Q: A phenylalanine sits in a helix of the target, a phosphoesterase from Tumebacillus, within reach of several side chains of an 84-residue minibinder. How do the two proteins meet?

The target: MTSANLFANASSAPGESEQVAQGDRALRVLVISDTHGRTDRVQQVVRQVGRYDVMMHAGDHAGDVLDHYPRAVAVCGNCDDPASAATEQELDLLGLKALLVHGHTLNVKTTALPLYYRAAERNAQLVVFGHTHTPTLSVEDDRVLLNPGSLSYPRGYTVCTYCVLDLTRTAEGRVEAEFVYYTLDGDRIPAFDLKKTWDLS

The starting binder: SRLRREIAEINARAARGEPIDQPALSRYTVERIDVVPAPDGSEHFVVVLSAGERRLNFLVSEDELEAFLEHRNIEPFEPLLARR

Folding the sequences together gives this model.
Amino acid sequence: MTSANLFANASSAPGESEQVAQGDRALRVLVISDTHGRTDRVQQVVRQVGRYDVMMHAGDHAGDVLDHYPRAVAVCGNCDDPASAATEQELDLLGLKALLVHGHTLNVKTTALPLYYRAAERNAQLVVFGHTHTPTLSVEDDRVLLNPGSLSYPRGYTVCTYCVLDLTRTAEGRVEAEFVYYTLDGDRIPAFDLKKTWDLS
Amino acid sequence: SRLRREIAEINARAARGEPIDQPALSRYTVERIDVVPAPDGSEHFVVVLSAGERRLNFLVSEDELEAFLEHRNIEPFEPLLARR
Repeated sequence: MTSANLFANASSAPGESEQVAQGDRALRVLVISDTHGRTDRVQQVVRQVGRYDVMMHAGDHAGDVLDHYPRAVAVCGNCDDPASAATEQELDLLGLKALLVHGHTLNVKTTALPLYYRAAERNAQLVVFGHTHTPTLSVEDDRVLLNPGSLSYPRGYTVCTYCVLDLTRTAEGRVEAEFVYYTLDGDRIPAFDLKKTWDLS
Repeated sequence: SRLRREIAEINARAARGEPIDQPALSRYTVERIDVVPAPDGSEHFVVVLSAGERRLNFLVSEDELEAFLEHRNIEPFEPLLARR
């Protein structure tokens, strides 16, 4: 299973759809990775975020979410049973093409070039990856590479983190994305704040 | 502290638009370095490397930041740096 269509109806929740500008769509994506059995921390993060439309999990372990959260999309990492999930997922986020991978087969600890080339092959404008246990947000040209960090073992003994991605698509086909990173304790990390717009018309 | 003074100088150079003084980055397309403490205290930092519209953000430990500032190790950052 190499792609999923997650565009369905999350923005049509009562009340909220009436507050969205006519013709606009909104989607909230919770991005986590490298949970390594800490389902308690996934639960903590879900409580802190409250409402989301899609959960993206970049692997290690995909099973920490797939059996518990029906709106989760996950990939296998290097510590996963290879039968538990696909190695890649492609998502359509209000028309924005996203690629979800763990990154262990793309050498992301050494260089992002294979990841960058893979994203170009798939025409992906957003790439979500894990494996390094390091929150990273990279913008280059018309592409964003997003690593939410780890909810289990942060690299360098820093902090566990996750990312919330809020997307809005206008009737004219413009997609605006707002990226916000949080620590496991729910504290925002303002230096990671990013707002990016794509014209998909 | 010494680290805080170094961070303040890096950020002041960025605010003045001065060229970066980081030889290990000379072969990459980085024009600006900003360093910001993480919100849970000064033990963790975000390093922001940018050039025009390109931006790369890393969360690093104090030890990693010190190594970066002393030009000893850019491996945490290097995989995602844009090359010339």

A: The structures and binding outcomes here are all computed, not measured. That phenylalanine is target F192, touched by binder V46, N57 and L59. The binder's third strand pairs with a target strand through backbone hydrogen bonds to L137 and V139, while its third helix rests against target T110 to A112.

Q: What does P39->D/H44->Q/R54->K/R55->V do to the binder?

A: P39 touches target I189, H44 meets T158 and V159, and R54 forms a salt bridge with E140. R55 hydrogen-bonds to the target backbone at V139 and D193. The variant ranks far worse, so the start remains the working design. No reliable binding pose emerges, and the four changes cannot be judged separately.

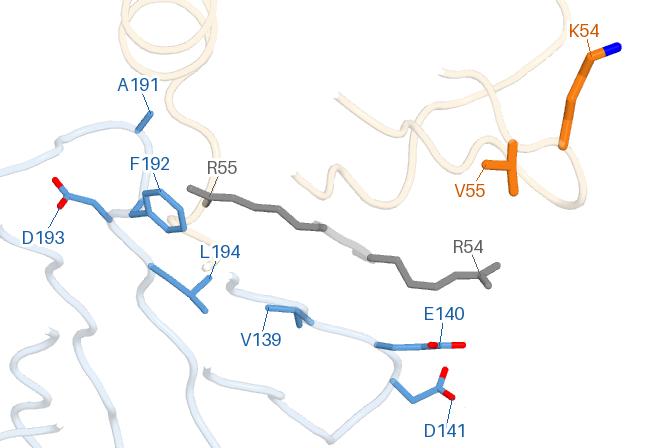
R55->V/R54->K laid onto the earlier pose near target V139, E140 and D193, with old side chains gray, new ones orange and target residues blue. Throughout, dashed lines are the polar contacts of just the one model drawn; the description keeps to bonds found in a majority of the models.

Q: And R55->M alone, at the arginine that bonds to target V139 and D193?

A: It ranks far worse and is dropped. Again the binder cannot be placed with confidence. Methionine is long but lacks arginine's charged, hydrogen-bonding tip, which may help locate the strand.

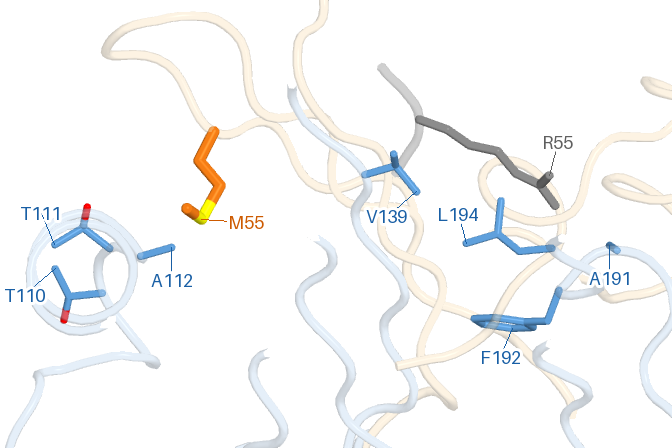
R55->M laid onto the earlier pose near target V139, A191 and L194.

Q: Farther along that strand, binder F58 lies against target T136. How does F58->Q fare?

A: This variant ranks far better and becomes the working design. Q58 touches target T134 and the pose shifts: binder D34 and V48 reach target A191, and binder D40 reaches T158. Some contacts go, including the salt bridge from binder E64 to target R155. A polar amide probably suits these threonines better than an aromatic ring, though the shift itself may contribute.

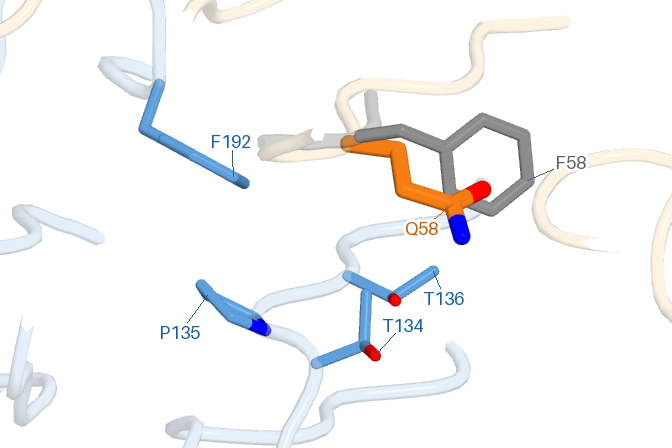
F58->Q beside target T134, P135 and T136.

Q: What about R55->Y in this pose?

A: Binder R55 now leans on target V139 and L194, still pairing with the V139 backbone. Tyrosine ranks worse, so arginine stays. The same contacts persist and do not explain the drop; the lost charge is one possibility.

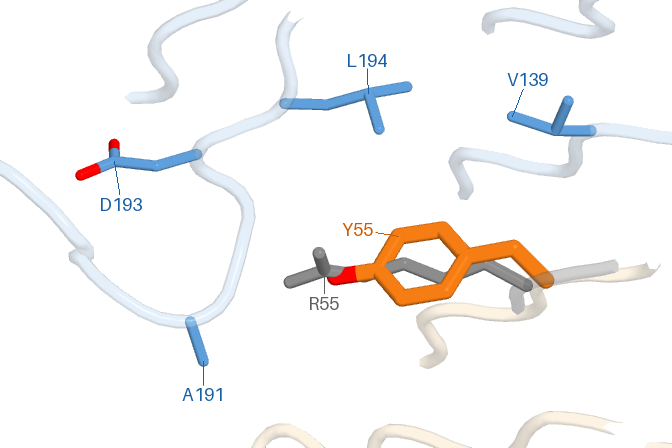
R55->Y near target V139, D193 and L194.

Q: Suppose the changes are V36->A/D40->H/R54->Y/R55->T?

A: Binder V36 grazes target V159, T183 and I189. D40 touches target T158, R54 pairs with E140, and R55 meets V139 and L194. The combination ranks worse and is set aside. In a shifted pose, H40 has no lasting contact, Y54 touches E140 without a salt bridge, and T55 keeps only the backbone bond. Any of these losses could matter.

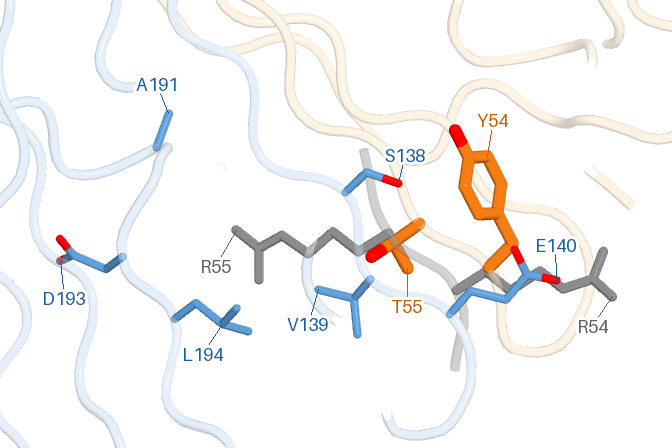
R55->T/R54->Y near target V139, E140 and L194.

Q: Binder A38, in the first strand, sits against target T158. What follows from A38->E?

A: The result ranks worse, and alanine remains. Glutamate touches target V159 instead, and binder D40 loses T158. The larger, charged side chain may unsettle the fit against this target loop.

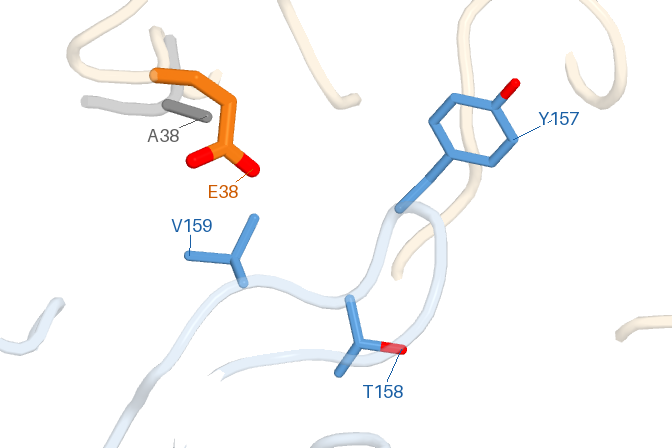
A38->E beside target Y157, T158 and V159.

Q: D40 meets that same threonine from a binder loop. How about D40->F?

A: Phenylalanine ranks worse and is not kept. It finds no stable partner on the target, so the change seems to give up a contact for nothing.

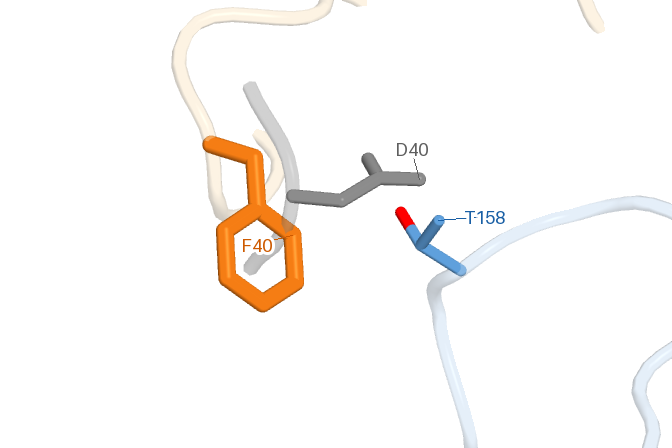
D40->F with target T158.

Q: Back on the binder's third strand, what happens with N57->A?

A: N57 pairs with the backbone of target L137, touches L137 and F192, and hydrogen-bonds to the backbone of A191 and F192. With alanine the design ranks far better, and the change is carried forward. A57 preserves the strand pairing and the F192 contact, while binder R32 gains target P190 and R55 loses L194. A small nonpolar group probably fits this hydrophobic spot better, since an amide's hydrogen bonds may not repay the cost of leaving water.

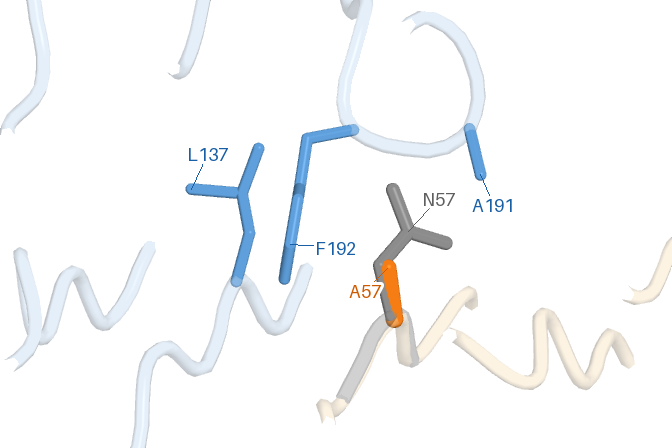
N57->A among target L137, A191 and F192.

Q: How does R55->H/P79->L/L80->A/L81->R compare?

A: Binder R55 lies along target V139. In the third helix, P79 touches target T110 and bonds to the A112 backbone, L80 touches T136, and L81 has no regular partner. The variant ranks worse, leaving the working design unchanged. The pose moves, and H55 keeps the strand pairing, but none of the new helix residues holds a contact. Losing that support may hurt, as may losing the arginine.

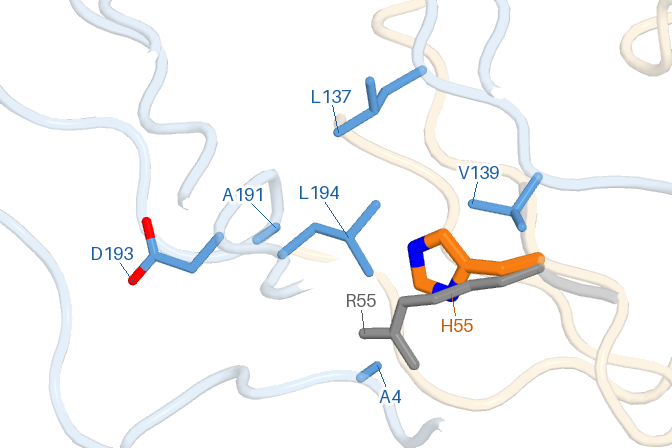
R55->H near target V139, D193 and L194.

Q: Near the binder's end, R83 forms a salt bridge with target E140. What does R83->A do?

A: It ranks about the same, and R83 is retained. A83 touches target L113 while binder R84 moves against E140, which may offset the missing bridge.

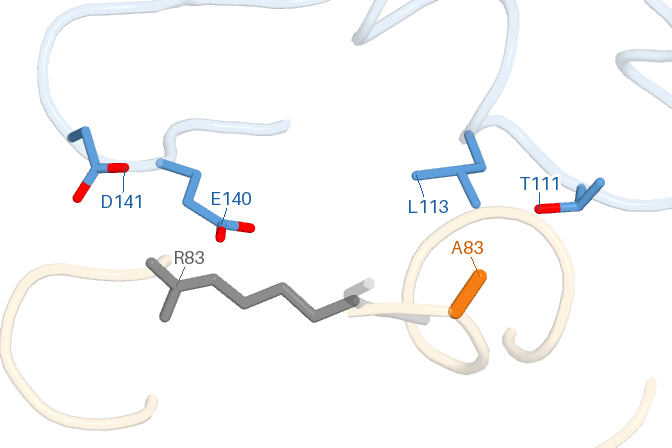
R83->A with target L113 and E140.

Q: And D40->Y, replacing the aspartate against target T158?

A: The ranking hardly moves, so aspartate stays. Tyrosine touches target Y157 instead, perhaps compensating in a way phenylalanine does not, although those two variants come from different working designs.

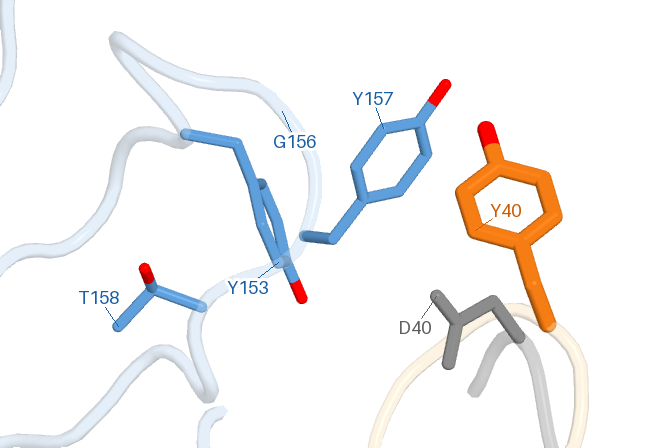
D40->Y near target Y157 and T158.

Q: Binder L59 pairs with the backbone of target P135 and nestles against P135 and V159. What comes of L59->Y?

A: That variant ranks far worse, and leucine is kept. Tyrosine holds on to P135, touches target T158 and F192, and hydrogen-bonds to the V159 backbone, but binder Q58 loses T134. Despite its added contacts, the ring may be too bulky for the strand to sit comfortably.

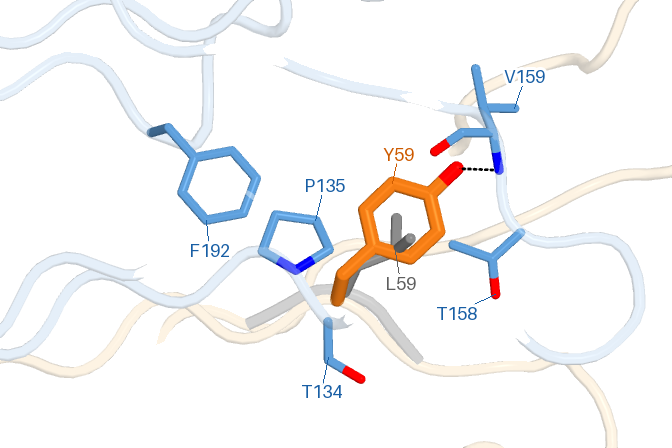
L59->Y among target P135, T158, V159 and F192.

Q: What of I20->L/V60->I/E66->R/N73->D, where none of the old binder residues steadily touches the target?

A: Together they rank better, and all four join the working design. I60, in the third strand, only brushes target Y157. R66 in the second helix and the loop residues L20 and D73 still lack steady contacts. The interface explains little here; an effect on the binder's own fold is possible, and no single change can be credited.

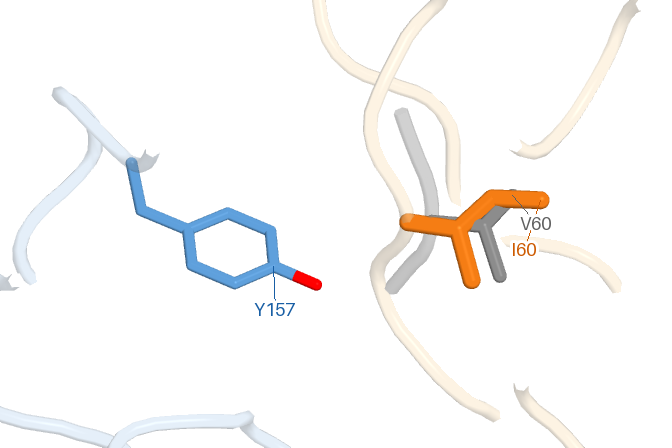
V60->I beside target Y157.

Q: Binder A38 still rests on target T158. What about A38->G?

A: Glycine ranks roughly level with alanine and is not adopted. It only skims target T158 and V159. Taken with the glutamate variant, this suggests that staying small and uncharged matters more than the methyl group itself.

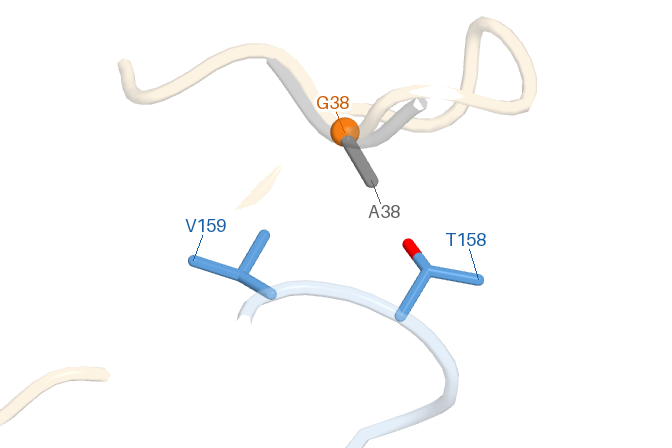
A38->G near target T158 and V159.

Q: How does E31->L/V48->M/R55->A/L59->F turn out?

A: Binder E31 has no consistent contact, V48 touches target A191, and R55 bonds to the backbone of V139 and A191. L59 pairs with target P135 and also touches Y157, V159 and F192. This set ranks far worse and is discarded. L31 stays free, M48 keeps A191, and A55 loses its A191 bond. F59 reaches more of the target but loses the P135 backbone bond, while binder Q58 leaves T134 and T136 and R54 loses its salt bridge. Crowding by the ring would fit the tyrosine result, but removing R55 could also be responsible.

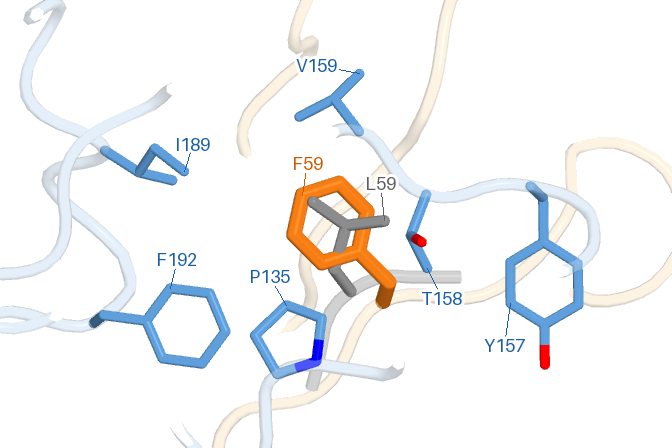
L59->F among target P135, Y157, V159, I189 and F192.

Q: Which design is best overall?

A: The one carrying I20->L/N57->A/F58->Q/V60->I/E66->R/N73->D. It ranks far better than the start, and its interface is predicted with confidence.

Its sequence: SRLRREIAEINARAARGEPLDQPALSRYTVERIDVVPAPDGSEHFVVVLSAGERRLAQLISEDELRAFLEHRDIEPFEPLLARR

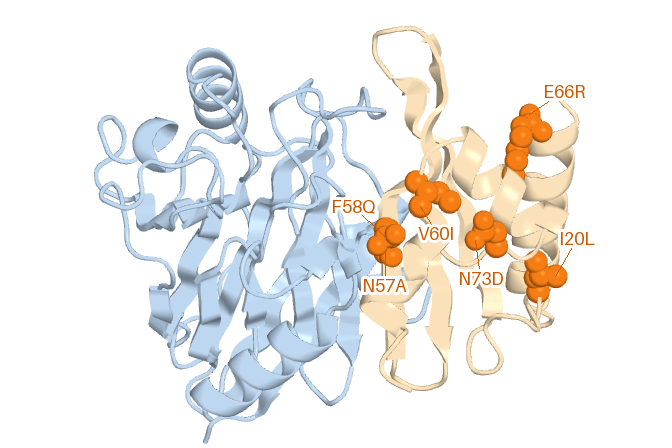
The whole final complex, with the target pale blue, the binder pale orange and side chains that differ from the start as orange spheres.

Q: So what does this target want from a binder?

A: The predictions favor a strand whose positions 55, 57 and 59 pair with the backbone of target V139, L137 and P135. Along it they prefer arginine at 55, a small nonpolar alanine at 57 against target F192, a polar glutamine at 58 by T134 and T136, and an aliphatic leucine at 59.

Around that strand, the favored design sets binder V46 and V48 against target A191, R54 against E140, a small residue at 38 and D40 by T158, and P79 and L80 by T110 and T136. Of these, only 38 and 40 are varied alone.

The predictions disfavor replacing R55, aromatic rings at 58 or 59, glutamate at 38 and phenylalanine at 40. For predicted binding, a side chain that fits its spot appears to count for more than one that adds contacts.